The target is a DUF1285 domain-containing protein from Shewanella.

Target sequence: MEKMTDSIQHTLKQFAADSALTTTTPLCSEVPLFDINALGDWTYLGTSLPAKFAKLFASILHCIDDEYFLITPVEKVRVQVEDAPLLIVDFERAQPHSLLNVSTSIGTLHHNVDIKQMKLTDDSVYLPLERGLWGKLGRACYYNFVNEFNLSDLNEQ

Starting binder: EEEEEEEKEKLKEKIKKLLQKMMNSNDIKEIKRIAEKIIDLVEESGFDRKQKAKIVIEALDEVDFDELNKDDENYELVLDVILKIFMKVKKKQQ

Predicted starting complex, target first:
């Protein structure tokens, strides 16, 4: 019993070392590991991911050539994103007043977001965030933004 | 049934205790060893892939990661370990 436990520990150490030497492997999977829907909600293997883990993983989320990855020194993992990876649910003016501080549905905070770089669609506003990411204004936030910034003057870009 | 739910709860509790031990450790080798033990427990459980994901998420959710600070020297290690746990569940789904 004890000798088998020692052998298991040795095997685990070797497995961990092999994993540390391996970068992100190419994955061919019919079911994505992580998904972010149009409301900014994360799922893991089809199971809802609590916001606190979405928040942690968002800190390493990158958009590179319109593809999304979680990137650590040793891992690169694809994330499927339906619309925008982050849903903005609140904002306040920063200094200068052309900048905003925004918060998202999963609890991330993003400072000094430049509204001059926003993208408009017929009924949506997208703001540029870190690491190539975009935040989409949620519905209530969108109406507050329109009232604050006279969106009709900006609609034509 | 009820016996299956007892097994899920037992597994979740084992994983939770290991996670708490990991969060209290300053030893990188111990942290990695605990992560692999969690993966082995889930893999050997006999639950299907979706049940395994749910058990892992629930166990992780019961541990307080809100105290994890980006300035902590172990932040990246813990985040990397958490990500590895999620990845390894998928890798051994059969």
């Amino acid at each position: 019993m004890e000798k088998m436990t020692d052998s298991i520990q040795h095997t685990l150490k070797q497995f961990a070392a092999d994993s540390a030497l391996t970068t992100t492997t190419p994955l061919c999977s019919e079911v994505p590991l992580f998904d972010i829907n149009a409301l900014g909600d994360w799922t893991y293997l089809g199971t809802s991911l609590p916001a606190k883990f979405a928040k942690l993983f968002a800190s390493i989320l990158h958009c590179i050539d319109d593809e999304y990855f979680l990137i650590t020194p040793v891992e690169k993992v694809r994330v499927q994103v339906e619309d925008a990876p982050l849903l903005i649910v609140d904002f306040e003016r920063a200094q200068p007043h052309s900048l905003l501080n925004v918060s998202t549905s999963i609890g991330t905070l993003h400072h000094n977001v430049d509204i001059k770089q926003m993208k408009l669609t017929d009924d949506s506003v997208y703001l540029p965030l870190e690491r190539g990411l975009w935040g989409k204004l949620g519905r209530a936030c969108y109406y507050n933004f329109v009232n604050e910034f006279n969106l009709s003057d900006l609609n034509e870009q | 049934e009820e016996e299956e739910e007892e097994e899920k709860e037992k597994l979740k509790e084992k994983i939770k205790k290991l996670l708490q031990k990991m969060m209290n450790s300053n030893d990188i080798k111990e942290i990695k060893r605990i992560a692999e033990k969690i993966i082995d427990l889930v893999e050997e459980s006999g639950f299907d892939r979706k049940q395994k994901a749910k058990i892992v998420i629930e166990a992780l959710d019961e541990v307080d990661f809100d105290e994890l600070n980006k300035d902590d020297e172990n932040y990246e290690l813990v985040l990397d370990v958490i990500l590895k746990i999620f990845m390894k569940v998928k890798k051994k789904q059969q």

Every structure and binding outcome here is a model's prediction rather than a measurement.

## Trial 1: Positions 53 and 60

What happens with A to G at position 53 and L to Q at position 60, both in the binder's third helix? Predicted binding is unchanged, so the starting design remains the parent. A53 rests against target Y44 and L45, which glycine only grazes, while Q60 meets target F53 as the leucine did. Both sites seem to have some tolerance.

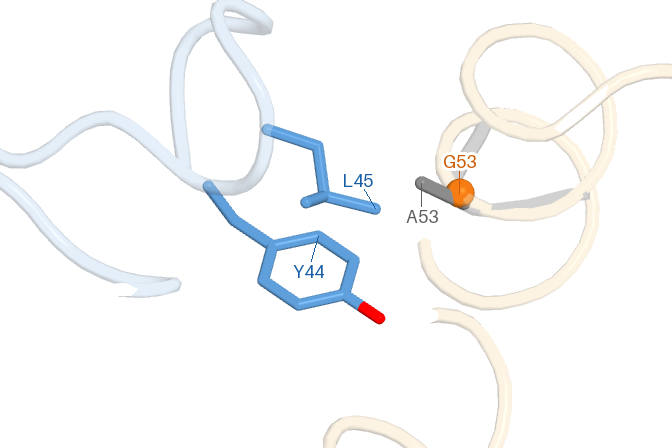
A to G at position 53 near target Y44 and L45, with the old side chain gray, the new orange and target residues blue. In every panel, a dashed line is a polar contact in that particular model; the discussion ignores those that don't recur across predictions.

## Trial 2: Positions 86 and 90

How about F to K at position 86 and K to R at position 90, in the fourth helix? The variant ranks worse and is dropped. In the parent, F86 nestles among target F34, Y44, L49 and F57, and K90 hydrogen bonds to the backbone of target V31. The variant cannot be placed reliably, so its contacts are unknown, but a charge probably suits that oily pocket poorly.

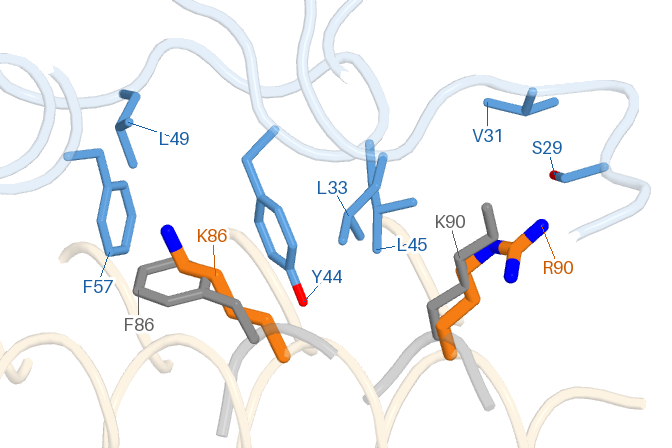
F to K at position 86 and K to R at position 90, overlaid on the parent's pose near target L33, Y44 and F57.

## Trial 3: Positions 36 and 65

Do E to K at position 36, in the second helix, and F to L at position 65, in a loop, make a difference? Predicted binding holds level, and the parent stays. Neither residue at 36 steadily contacts the target. L65 keeps the phenylalanine's contact with target F53 and adds target K52, suggesting that a smaller hydrophobic group can serve here.

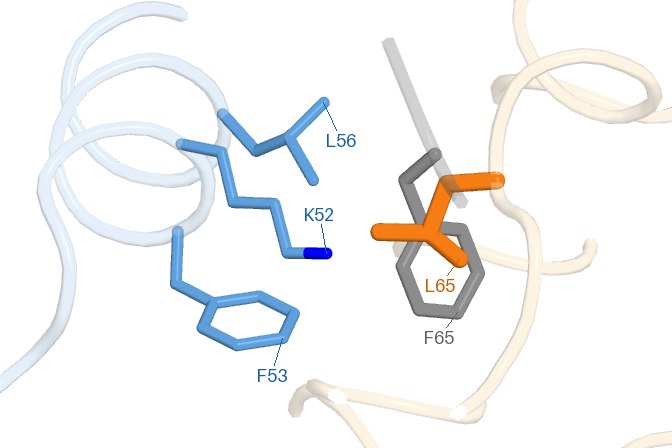
F to L at position 65 beside target K52, F53 and L56.

## Trial 4: Positions 49 and 79

What follows from R to G at position 49, in the third helix, and L to M at position 79, in the fourth? The design ranks about the same and is not kept. Glycine gives up most of the arginine's contact with target L45. Methionine, hydrophobic like leucine, covers the same patch of target L56, F57 and I60.

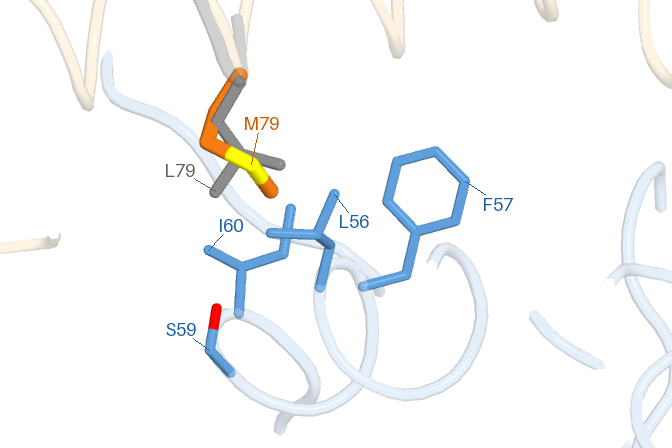
L to M at position 79 near target L56, F57 and I60.

## Trial 5: Positions 28 and 76

What about I to P at position 28, in the second helix, with E to L at position 76, in the fourth? Predicted binding is greatly improved, and this becomes the parent. Position 28 has no steady target contact before or after, and L76 only brushes target I60, where the glutamate had no lasting partner. Binder F86 also gains target L33. Removing a charge beside a hydrophobic surface may help, but these contacts do not explain so large a gain.

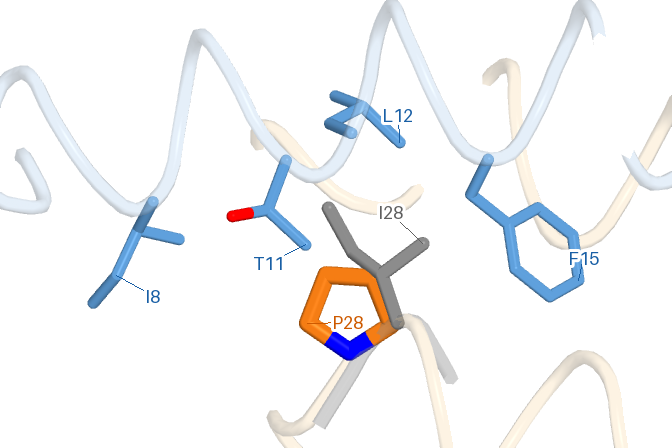
I to P at position 28, shown with target I8, T11, L12 and F15.

## Trial 6: Positions 75 and 83

How does the fourth helix take Y to Q at position 75 and L to I at position 83? This design is predicted to bind more tightly and is the new parent. Y75 lay against target L56 and hydrogen bonded to S59, whereas Q75 lightly meets target S7, I8 and T11. I83 keeps target F57 and trades L70 for V77. The binder shifts, ending a close approach between its D80 and target E75. Relief of that like-charge pairing may contribute, though neither replacement can be credited alone.

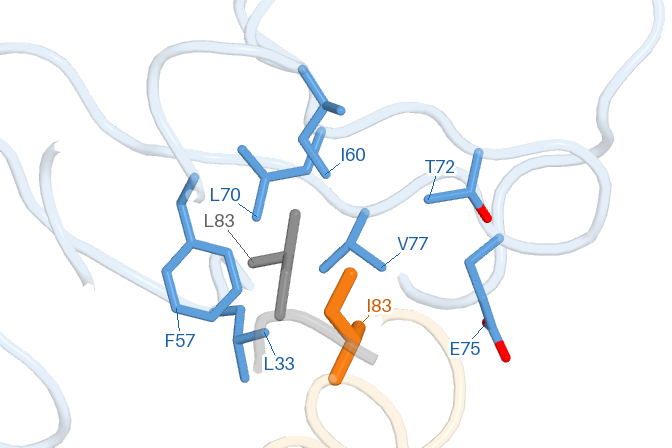
L to I at position 83 among target F57, L70 and V77.

## Trial 7: Positions 80 and 87

Does the same helix respond to D to T at position 80 and M to K at position 87? Predicted binding is unchanged, as is the parent. The pose moves, and T80 loses the aspartate's hydrogen bond to target T72. K87 retains the methionine's contacts with target L33 and V77 and adds a salt bridge to target E75. The loss and gain may cancel.

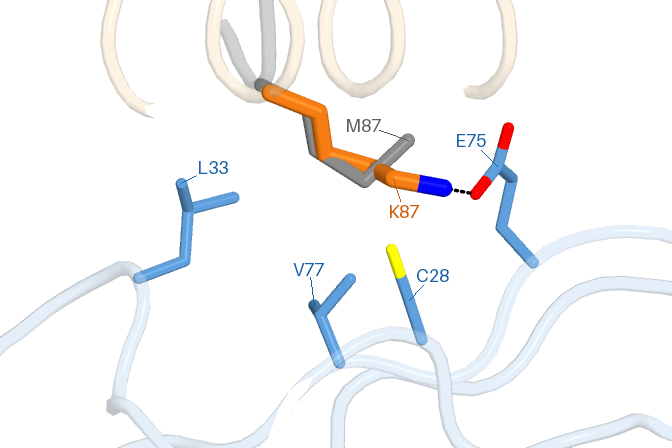
M to K at position 87 near target L33, E75 and V77.

## Trial 8: Positions 82 and 91

What do I to P at position 82 and K to I at position 91, both in the fourth helix, bring? The variant ranks far worse and is discarded. I91 gains a contact with target C28, and position 82 is marginal to the interface either way. However, binder L79 loses target F57 and I60. Proline lacks the backbone hydrogen a helix needs, so it plausibly disturbs this stretch.

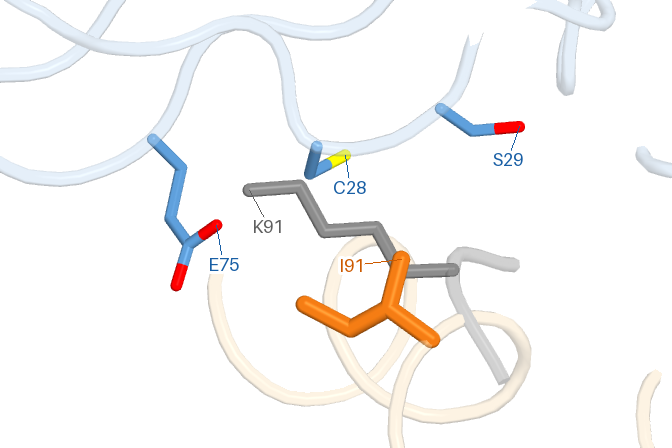
K to I at position 91 near target C28, S29 and E75.

## Trial 9: Positions 63 and 83

And V to D at position 63, in the loop, with I to S at position 83, in the fourth helix? Predicted binding is reduced, so the parent stands. D63 loses the valine's faint contact with target K52. Small, polar S83 only skims target F57 and T72, where isoleucine sat against F57 and V77. The pose shifts, and poorer hydrophobic packing is a likely cost.

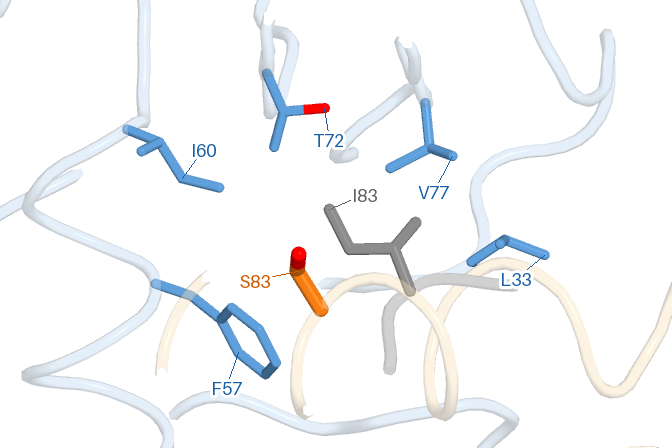
I to S at position 83 near target F57, T72 and V77.

## Trial 10: Positions 66 and 80

What comes of D to S at position 66, in the loop, and D to T at position 80, in the fourth helix? The ranking hardly moves, and neither is kept. Hydrogen bonds to the target's M1 backbone and T72 disappear, while T80 meets target L12 in a shifted pose. Neither bond appears essential to this parent.

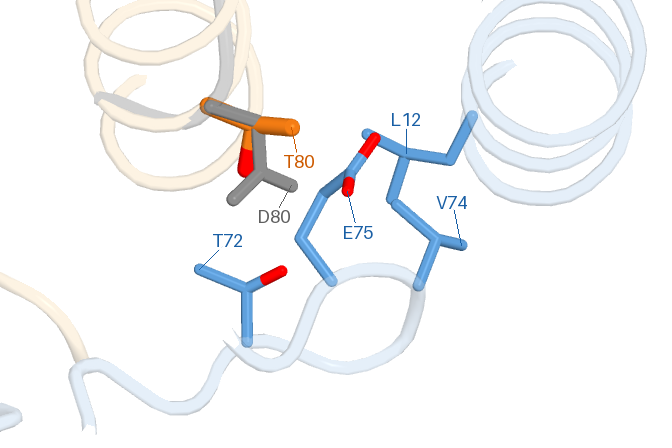
D to T at position 80, shown with target L12, T72, V74 and E75.

## Trial 11: Positions 49 and 87

How does R to M at position 49, in the third helix, combine with M to K at position 87, in the fourth? The pair ranks better and forms the new parent. M49 settles against target L45, which arginine only brushed. K87 again bridges to target E75 while keeping L33 and V77, and binder D66 gains backbone hydrogen bonds to target E2 and K3. Both replacements look chemically well matched, but their shares are uncertain, since K87 brought no net gain alongside T80.

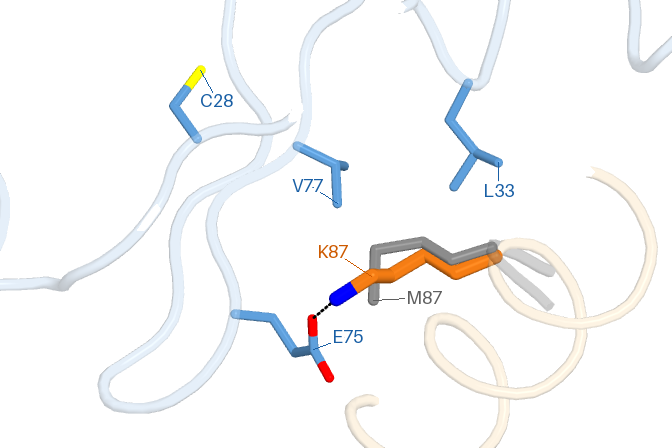
M to K at position 87 with target C28, L33, E75 and V77.

## Trial 12: Positions 86 and 90

What is the effect of F to H at position 86 and K to A at position 90, in the fourth helix? The design is predicted to bind far more weakly and is set aside. H86 keeps target F34 and Y44 but loses L33, L49 and F57. A90 loses the lysine's hydrogen bond to the target's P32 backbone and most of its packing. A smaller, more polar ring probably fills the pocket less well.

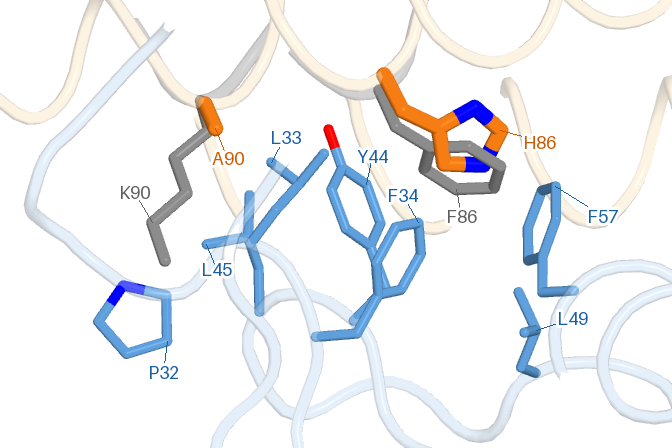
F to H at position 86 and K to A at position 90 near target P32, L33, Y44 and F57.

## Trial 13: Positions 75 and 90

What if Q to Y at position 75 accompanies K to A at position 90 in that helix? Predicted binding is reduced, and the parent is retained. Y75 exchanges target M4 for I8, L56 and a hydrogen bond to S59. A90 keeps target L45 but loses P32 and L33. The tyrosine's new contacts evidently do not offset the losses.

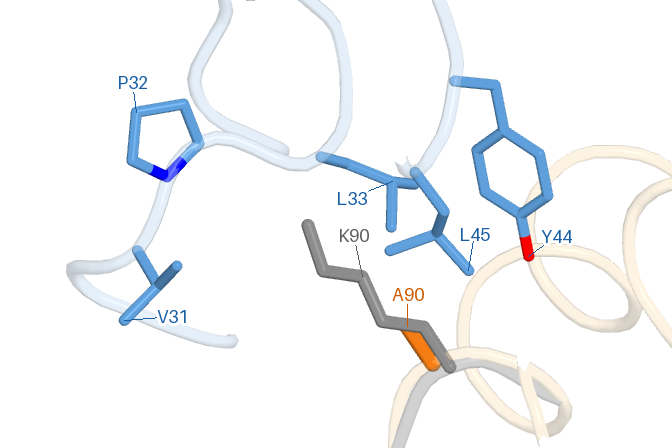
K to A at position 90 near target P32, L33 and L45.

## Trial 14: Positions 84 and 90

How does K to L at position 84, also in the fourth helix, fare with K to A at position 90? This variant ranks worse and is not carried forward. Either residue at 84 just grazes target E75. A90 again loses target P32 and L33, and binder F86 and K87 lose L33 too. The repeated pattern implicates the loss of K90, though it is never tested alone.

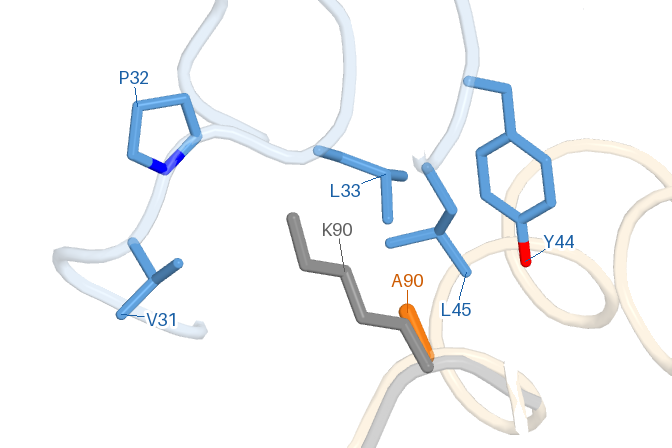
K to A at position 90 beside target V31, P32, L33, Y44 and L45.

## Trial 15: Positions 80 and 86

Where do D to T at position 80 and F to H at position 86 take the fourth helix? Predicted binding is greatly reduced, and the parent stays. The binder shifts, T80 loses steady contact with the target, and H86 retains only target L33 from the phenylalanine's pocket. Since T80 was tolerated in earlier pairings, histidine is the likelier cause.

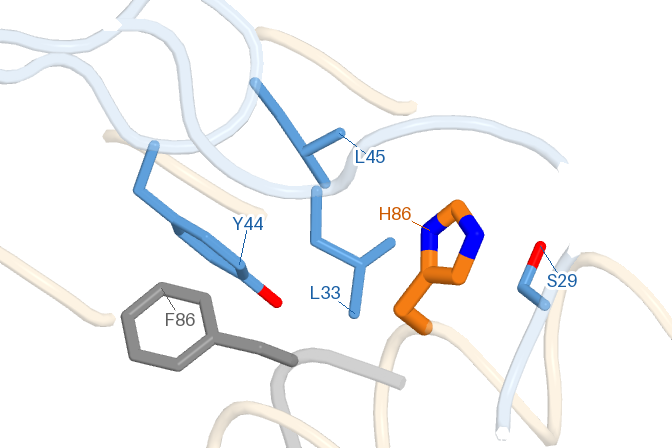
F to H at position 86 near target L33, Y44 and L45.

## Trial 16: Positions 22 and 86

What results from M to I at position 22, in the first helix, with F to H at position 86, in the fourth? The design ranks far worse and is dropped. No dependable pose emerges, so new contacts cannot be read. M22 had no steady target contact, which again points toward the loss of F86.

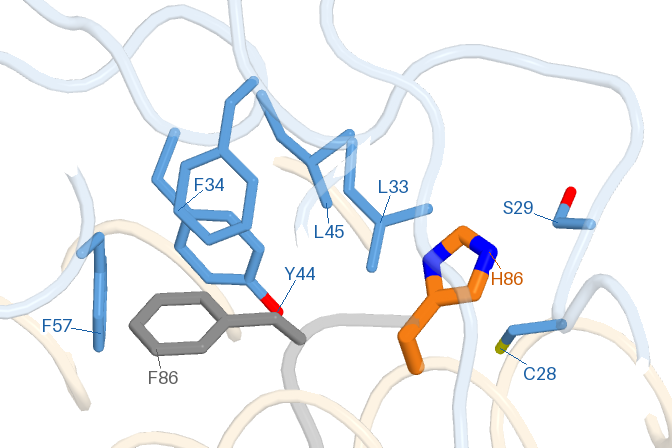
F to H at position 86, shown with target L33, F34, Y44 and F57.

## What the target wants

The best design comes from trial 11 and carries P28, M49, Q75, L76, I83 and K87. It ranks far better than the start, with a confidently predicted interface.

Final binder: EEEEEEEKEKLKEKIKKLLQKMMNSNDPKEIKRIAEKIIDLVEESGFDMKQKAKIVIEALDEVDFDELNKDDENQLLVLDVIIKIFKKVKKKQQ

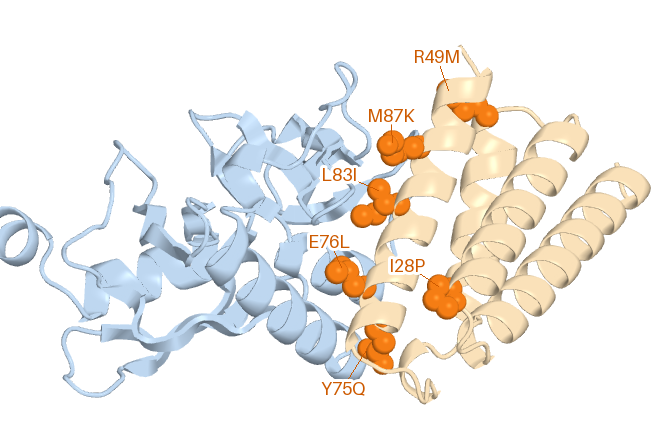
The final complex, with the target pale blue, the binder pale orange and side chains that differ from the start as orange spheres.

The predictions favor a hydrophobic fourth helix face anchored by F86, which fills the pocket of target L33, F34, Y44, L49 and F57. Binder position 79 suits leucine or methionine against target L56, F57 and I60, and 83 suits an aliphatic side chain near target V77. Binder L76 ends up against target L12, T72 and P73. From the third helix, M49 meets target L45, and the untested I57 lies against target Y44, T47, L49 and P50.

Around that core, the predictions favor long lysines that both pack and make polar contacts: K90 with the target's P32 backbone, and K87 with target E75. Binder D61, also untested, forms a salt bridge with target K52, while the hydrogen bonds of binder D66 and D80 appeared dispensable where tested.

The replacements to avoid, each seen only in pairs, are histidine or lysine at 86, alanine at 90, serine at 83 and proline at 82, inside the main binding helix.